# A minibinder for the protein annotated as RNA signal recognition particle 4.5S RNA

A tryptophan on one of the target's strands is the only aromatic residue in a site that also takes in loops and short helical stretches. The target is the protein annotated as RNA signal recognition particle 4.5S RNA, and its partner is a helical minibinder of 93 residues.

Target sequence: MDKYIDGFLLCVPKANLETYKKMATHAEGIWREHGALDYREGVADDIDGEGFASFSAAAGAREGEVVVFAWILYPSKEARNSINAKVMSDPRLAEMCCEGVFDVKRMCWGGFATLVGN

Starting binder sequence: GLTPKEAAQLVDAETKFETKKAYLKQYKKDRAEAKVEIDALKAYLDANGYGDVPARVARGRAQNFYGIATNFMQLLRIFLKELKKKIATLRAK

In silico complex, binder last:
Amino acid sequence: MDKYIDGFLLCVPKANLETYKKMATHAEGIWREHGALDYREGVADDIDGEGFASFSAAAGAREGEVVVFAWILYPSKEARNSINAKVMSDPRLAEMCCEGVFDVKRMCWGGFATLVGN
Amino acid sequence: GLTPKEAAQLVDAETKFETKKAYLKQYKKDRAEAKVEIDALKAYLDANGYGDVPARVARGRAQNFYGIATNFMQLLRIFLKELKKKIATLRAK
């Protein structure tokens, strides 16, 4: 059964990065508890090399923001759908919830079927 | 009477309750604003045609936010209900 991926691209104001990390760490625990195989969030360090398309432009980054690239790995698409439903019904997700830490309207999120690395 | 641990738990629960109540209020406001934006962009697209890709993308992003805010508002209501029970139990001691 092929593993499945949720991918995320988002912008976090630099001033909010510590708070974002606390929220993401809390969310990671909940996703893993419900069956996610892996959970990673990377903050931009060496992106937007000359001659390539821009991660910053793709994310809609503004002055004072950092780009975060994240993913969650699941045992299958069916498991991904089930796990996400359980996570989004888990009131513990609200425990570290902070309003306005990043602009959710500019967040990219989507599901990807595994092409390589099954 | 409360033990020192229970007194700390009560203060923590009360602080979280007020903080999350404020977040729920702000999410309600932000979701209502997203609804206004969704409707305004629909009216614009209906009047000017659906070939305006930036406007379609903006409407889609507002729709996605509306859905996410709705989910978080529900989670916050559940969490606030549990906190209210915990506060009532501790205050009854």
């Amino acid at each position: 059964m092929d593993k499945y991926i949720d991918g995320f691209l988002l912008c976090v104001p630099k001033a909010n990065l510590e708070t974002y990390k606390k929220m993401a760490t809390h969310a990671e625990g909940i996703w893993r508890e419900h069956g996610a195989l892996d959970y990673r969030e990377g903050v931009a360090d060496d992106i937007d090399g000359e001659g390539f398309a821009s991660f910053s432009a793709a994310a809609g980054a503004r002055e004072g923001e950092v780009v975060v690239f994240a993913w969650i790995l699941y045992p299958s698409k069916e498991a991904r759908n089930s796990i996400n439903a359980k996570v989004m019904s888990d009131p513990r997700l609200a425990e570290m919830c902070c309003e306005g830490v990043f602009d959710v309207k500019r967040m990219c999120w989507g599901g990807f079927a595994t092409l390589v690395g099954n | 009477g409360l033990t020192p641990k229970e007194a700390a738990q009560l203060v923590d629960a009360e602080t979280k309750f007020e903080t999350k109540k404020a977040y729920l209020k702000q999410y309600k406001k932000d979701r209502a604003e997203a609804k206004v934006e969704i409707d305004a962009l629909k009216a614009y697209l209906d009047a000017n045609g659906y070939g305006d890709v930036p406007a379609r993308v903006a409407r889609g992003r507002a729709q996605n936010f509306y859905g996410i805010a709705t989910n978080f508002m529900q989670l916050l209501r559940i969490f606030l209900k549990e906190l209210k029970k915990k506060i009532a139990t501790l205050r009854a001691k």

Every structure and binding effect here is a computed estimate, plausible but unmeasured.

At the start, binder helix 1 sets Lys16 and Lys20 against target Glu95, and Tyr23, Gln26, Tyr27 and Asp30 around target Glu99. On binder helix 2, Phe65 and Ile68 meet target Val104, while Asn71, Leu75, Ile78 and Phe79 follow the target from Met88 to Glu95. Each trial makes its replacements in the running best binder and is compared with it.

1. Replacing isoleucine 68 with tryptophan, together with leucine 75 to phenylalanine, is disfavored by the calculation. On binder helix 2, Ile68 rests against target Val104, and Leu75 against target Met88, Ser89, Asp90 and Leu93. The variant has no reliable placement on the target. The larger rings may crowd the interface, though neither can be blamed alone.

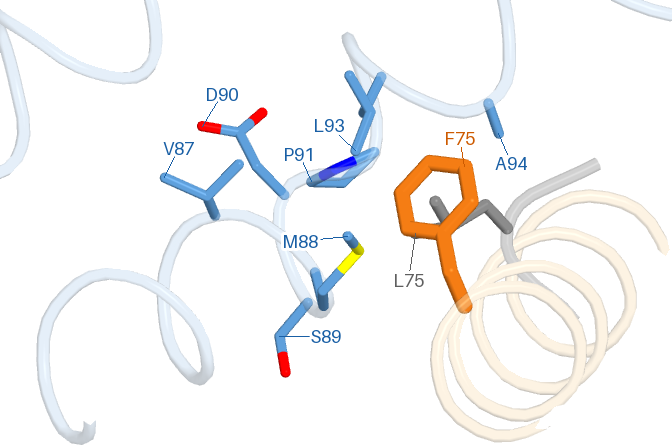
Binder leucine 75 to phenylalanine, with the old side chain gray, the new one orange, and target Val87, Met88, Ser89, Asp90, Pro91, Leu93 and Ala94 blue. Only one of the repeated predictions is pictured each time, with dashes for its possible hydrogen bonds; the text follows the consensus of the predictions, so the two can differ.

2. With phenylalanine 65 to aspartate, the design is predicted to bind worse. The binder's ring lies against target Val104 and Lys105, and without it the model cannot settle on a complex. A carboxylate might seem a good partner for lysine, but this spot probably favors nonpolar contact with the valine and the lysine's hydrocarbon stem.

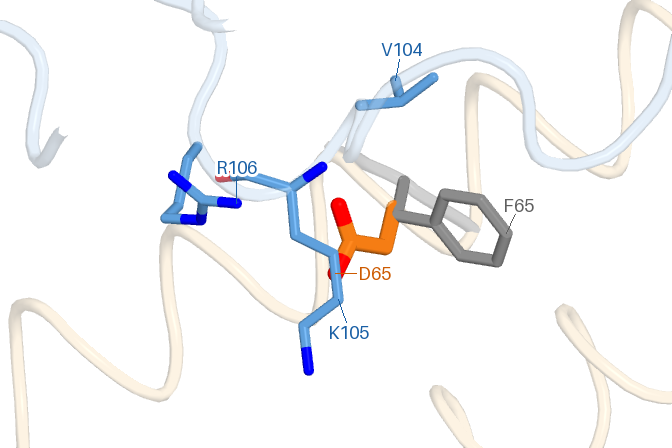
Binder phenylalanine 65 to aspartate, overlaid on the earlier pose, with target Val104, Lys105 and Arg106.

3. Glutamine 26 to glutamate, on helix 1, outperforms the start by a wide margin in silico and is carried forward. Binder Gln26 touches target Glu99, whereas Glu26 has no lasting partner and the binder shifts. Binder Lys20 trades its contacts with target Glu95 for a salt bridge to Glu99, and binder Tyr23 leaves target Cys97. Binder Asp30, which starts near the like charge of target Glu99, now forms a salt bridge with target Lys105. The benefit therefore seems indirect, arising from better charge pairing in the new pose.

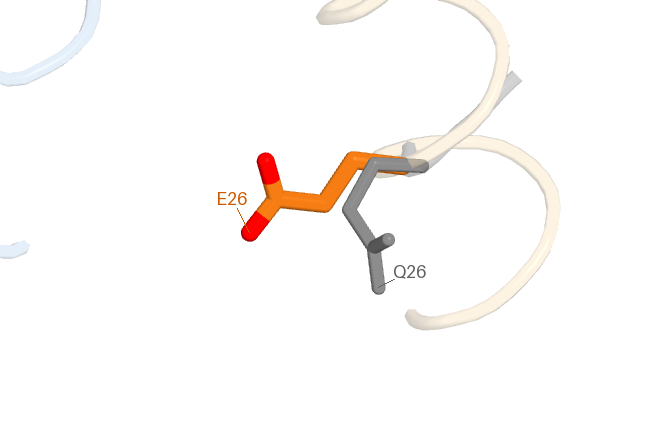
Binder glutamine 26 to glutamate, with the old binder overlaid on the new pose and no target residue near enough to draw.

4. Leucine 75 to glutamate is predicted to be strongly deleterious. In the shifted pose, binder Leu75 nestles among target Met88, Leu93 and Ala94, and the variant yields no trustworthy complex. Burying a carboxylate among these nonpolar side chains would likely strip away its water with little compensation.

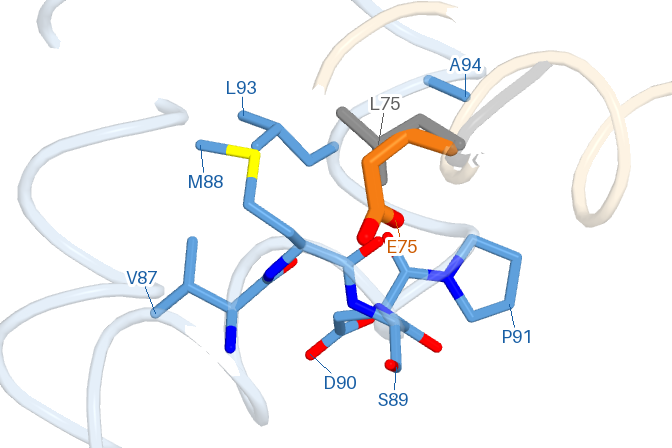
Binder leucine 75 to glutamate, overlaid on the earlier pose, with target Val87, Met88, Ser89, Asp90, Pro91, Leu93 and Ala94.

5. Leucine 75 to lysine, combined with glutamate 82 to arginine, is expected to give a much weaker binder. Binder Leu75 occupies its nonpolar patch and binder Glu82 touches target Pro91, but where their successors sit is uncertain. The patch may reject either charge, although the arginine could share the responsibility.

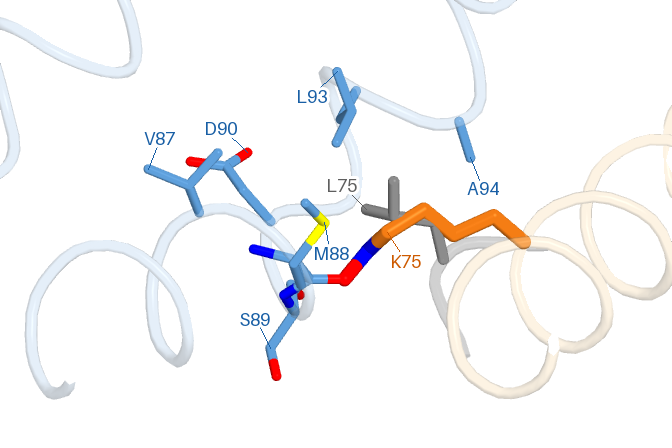
Binder leucine 75 to lysine, beside target Val87, Met88, Ser89, Asp90, Leu93 and Ala94.

6. Asparagine 64 to isoleucine is heavily disfavored by the calculation. From helix 2, binder Asn64 hydrogen-bonds to the backbone of target Met107 and Trp109. Isoleucine is similar in size but has no polar side-chain atoms, and losing this anchor may be why no dependable pose emerges.

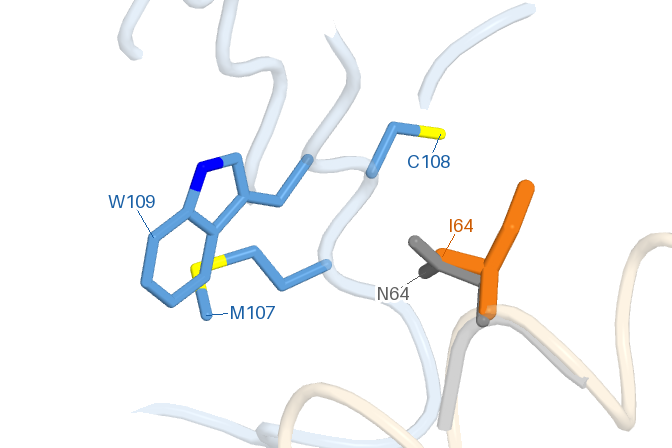
Binder asparagine 64 to isoleucine, overlaid on the earlier pose, with target Met107, Cys108 and Trp109.

7. Phenylalanine 72 to leucine and phenylalanine 79 to alanine are together predicted to be beneficial, and both enter the running best. On binder helix 2, position 72 keeps target Val104 but gives up Met107, while position 79 keeps target Ala94 but gives up Glu95. Binder Leu76 now reaches target Glu99 and binder Ile78 reaches target Ala94, whose backbone loses its hydrogen bond from binder Lys20. Smaller side chains may let the helix seat more closely, but their separate contributions are unknown.

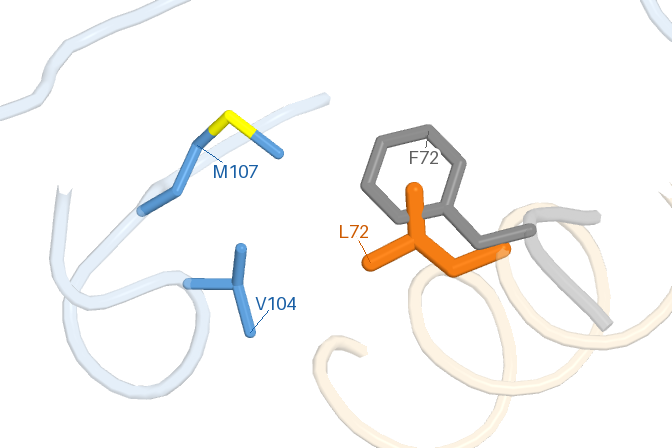
Binder phenylalanine 72 to leucine, beside target Val104 and Met107.

8. Leucine 75 to tyrosine underperforms badly in silico. The binder's leucine still meets target Met88, Leu93 and Ala94, whereas the variant cannot be placed with confidence. A long, rigid ring tipped with a hydroxyl probably fits poorly where a compact, branched side chain sits.

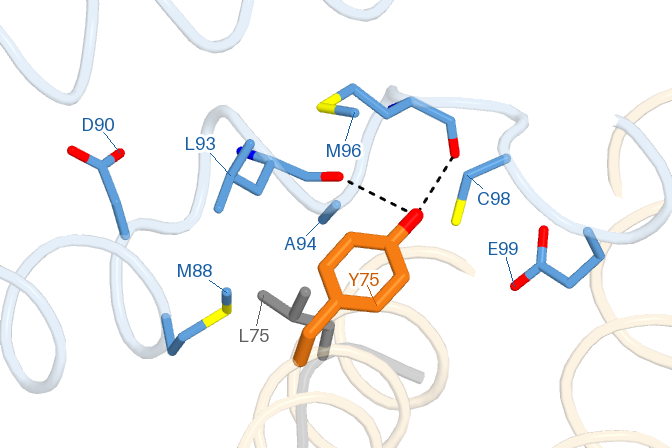
Binder leucine 75 to tyrosine, with target Met88, Asp90, Leu93, Ala94, Met96, Cys98 and Glu99.

9. With asparagine 64 to phenylalanine, the design is predicted to bind far worse. A phenyl ring cannot reproduce the binder amide's hydrogen bonds to the backbone of target Met107 and Trp109, and the complex is again poorly defined. Even near a tryptophan, hydrogen bonding appears to matter more here than added nonpolar surface.

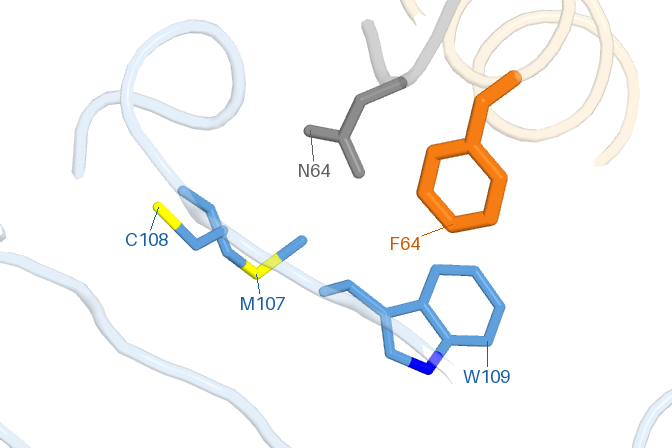
Binder asparagine 64 to phenylalanine, beside target Met107, Cys108 and Trp109.

10. Glutamate 82 to methionine is favored by the calculation and joins the running best. By now binder Glu82, on helix 2, has no persistent contact with the target. Met82 lies against target Pro91 and Glu95, and binder Asn71 gains contact with target Trp109. A flexible, uncharged side chain plausibly covers the proline ring and the glutamate's stem while removing a negative charge from an acidic neighborhood.

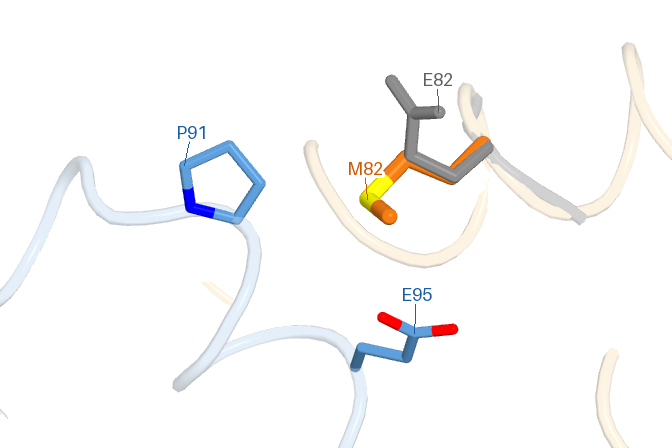
Binder glutamate 82 to methionine, beside target Pro91 and Glu95.

11. Leucine 75 to tyrosine, now in the Met82 background, is again strongly disfavored by the calculation. This time there is a pose to inspect: binder Tyr75 keeps target Leu93 and Ala94 and hydrogen-bonds to the backbone of Met96, but loses Met88. Binder Asp30 and Phe65 no longer nestle against target Lys105, and binder Asn64 loses its bond to target Met107. Accommodating the ring seems to disturb distant contacts, at a cost the new hydrogen bond does not repay.

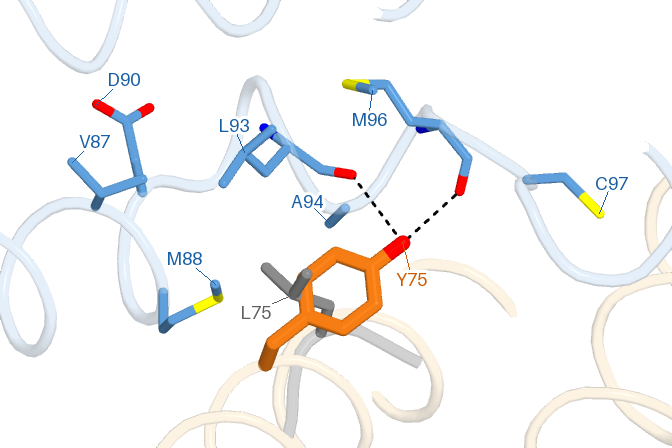
Binder leucine 75 to tyrosine, with target Val87, Met88, Asp90, Leu93, Ala94, Met96 and Cys97.

12. Phenylalanine 65 to valine, paired with leucine 75 to valine, is expected to make a far weaker binder. Binder Val75 still touches target Met88, Leu93 and Ala94, but binder Val65 falls short of target Lys105, which gains a salt bridge with binder Glu26. Binder Gln74 loses its hydrogen bond to the target's Met88 backbone, and binder Ile78 leaves target Pro91. Valine's short reach and modest helix propensity could matter at either position.

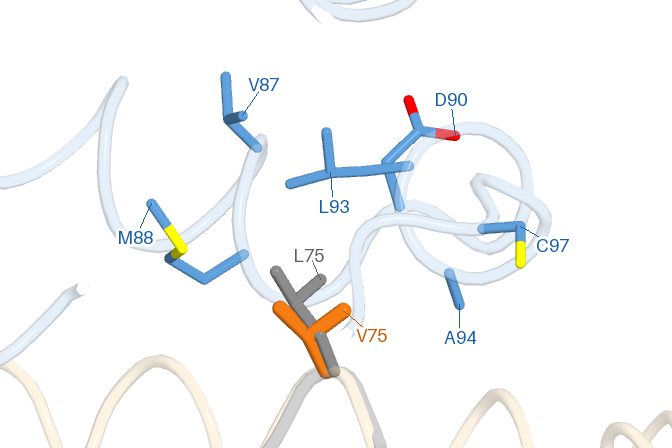
Binder leucine 75 to valine, with target Val87, Met88, Asp90, Leu93, Ala94 and Cys97.

13. Leucine 75 to glycine is predicted to be highly deleterious. No side chain remains to meet target Met88, Leu93 and Ala94, and the binder finds no convincing position. Glycine probably both leaves the patch uncovered and loosens helix 2.

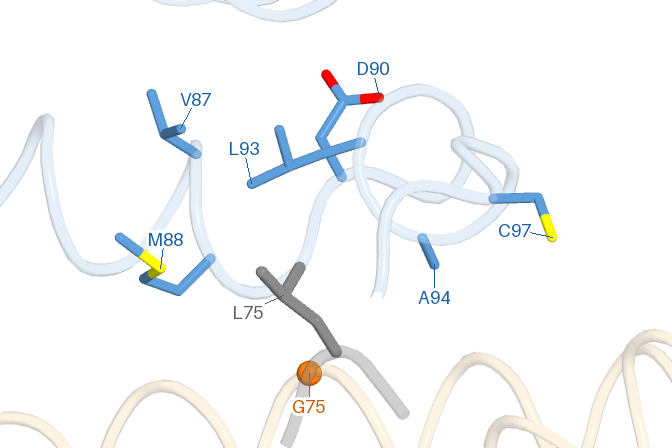
Binder leucine 75 to glycine, with target Val87, Met88, Asp90, Leu93, Ala94 and Cys97.

14. Tyrosine 23 to arginine with isoleucine 68 to methionine underperforms in silico. On binder helix 1, Tyr23 covers the target loop at Glu99 and Gly100; Arg23 instead touches target Cys98 and Glu99 and hydrogen-bonds to the Cys98 backbone. Binder Met68 keeps the isoleucine's partners, target Met107 and Trp109. Binder Tyr27, Leu72 and Leu76 also gather around target Cys98, but binder Lys20, Asn71 and Ile78 lose their packing against target Glu99, Trp109 and Pro91, respectively. The exchange appears unfavorable overall, though neither replacement is tested alone.

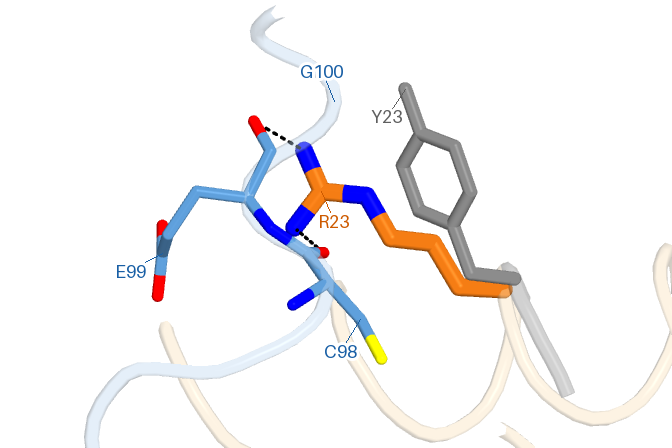
Binder tyrosine 23 to arginine, beside target Cys98, Glu99 and Gly100.

15. With leucine 72 to serine, the design is predicted to bind worse. Binder Leu72 leans on target Val104, whereas Ser72 makes no consistent contact, and binder Asn71 also parts from target Trp109. Serine is presumably too short and polar to cover the valine.

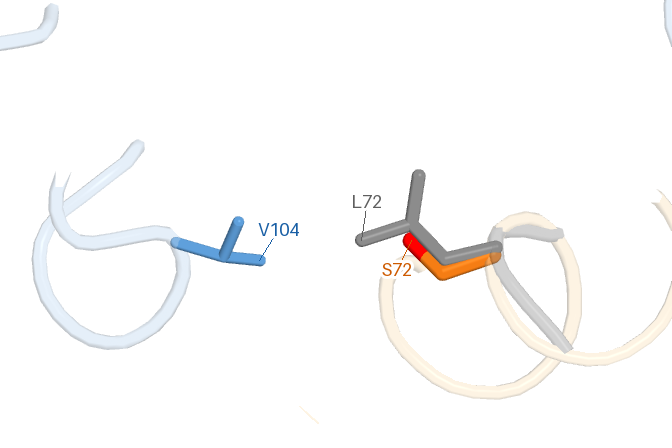
Binder leucine 72 to serine, beside target Val104.

16. Phenylalanine 65 to asparagine is disfavored by the calculation. The binder's ring lies along target Lys105, and the amide finds no partner. Binder Asp30 also loses its packing against that lysine, while binder Asn64 and Ile68 lose target Met107. A new salt bridge from binder Glu26 to target Lys105 apparently cannot compensate. As with aspartate, the result suggests that a large nonpolar side chain steadies this end of the interface.

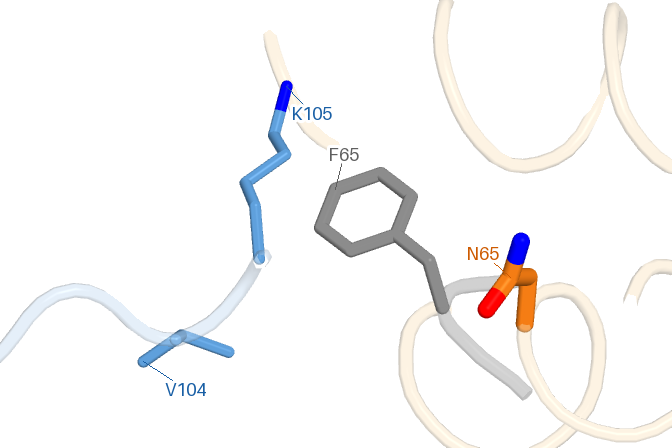
Binder phenylalanine 65 to asparagine, beside target Val104 and Lys105.

17. Proline 54 to aspartate is predicted to be about neutral, and the running best keeps its proline. Neither side chain engages the target from this position on binder helix 2, which probably explains why such different chemistry matters so little.

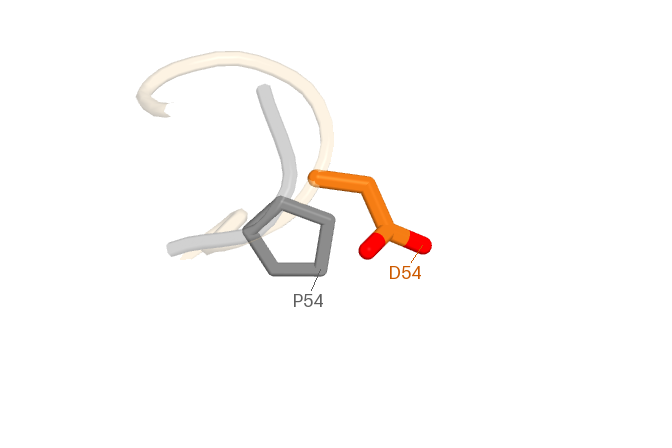
Binder proline 54 to aspartate, with no target residue near enough to draw.

The best design overall is that of trial 10, which is predicted to bind far better than the start. It carries glutamine 26 to glutamate, phenylalanine 72 to leucine, phenylalanine 79 to alanine and glutamate 82 to methionine.

Final binder sequence: GLTPKEAAQLVDAETKFETKKAYLKEYKKDRAEAKVEIDALKAYLDANGYGDVPARVARGRAQNFYGIATNLMQLLRIALKMLKKKIATLRAK

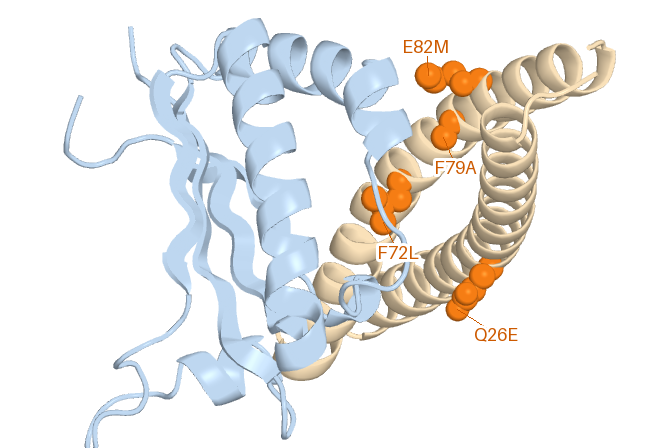
The whole final complex, with the target pale blue, the binder pale orange and the side chains that differ from the start as orange spheres.

Against this target, the predictions favor a binder whose helix 2 offers leucine at 75 to target Met88, Leu93 and Ala94, and asparagine at 64 to the backbone of target Met107 and Trp109. Around these anchors they favor nonpolar side chains of suitable reach: binder Phe65 along target Lys105, binder Leu72 on target Val104 (in combination with a small alanine at binder position 79), and binder Met82 over target Pro91 and Glu95. On helix 1 they favor glutamate at 26, apparently for a pose that pairs binder Lys20 with target Glu99 and binder Asp30 with target Lys105.

The calculations argue most strongly against glutamate, tyrosine or glycine at binder position 75, where every variant lacking leucine fares worse, and against nonpolar side chains at 64. They also disfavor small polar residues at 65 and 72. An extra hydrogen bond or salt bridge is not enough for a predicted gain in the variants that give up the leucine at 75 or the ring at 65.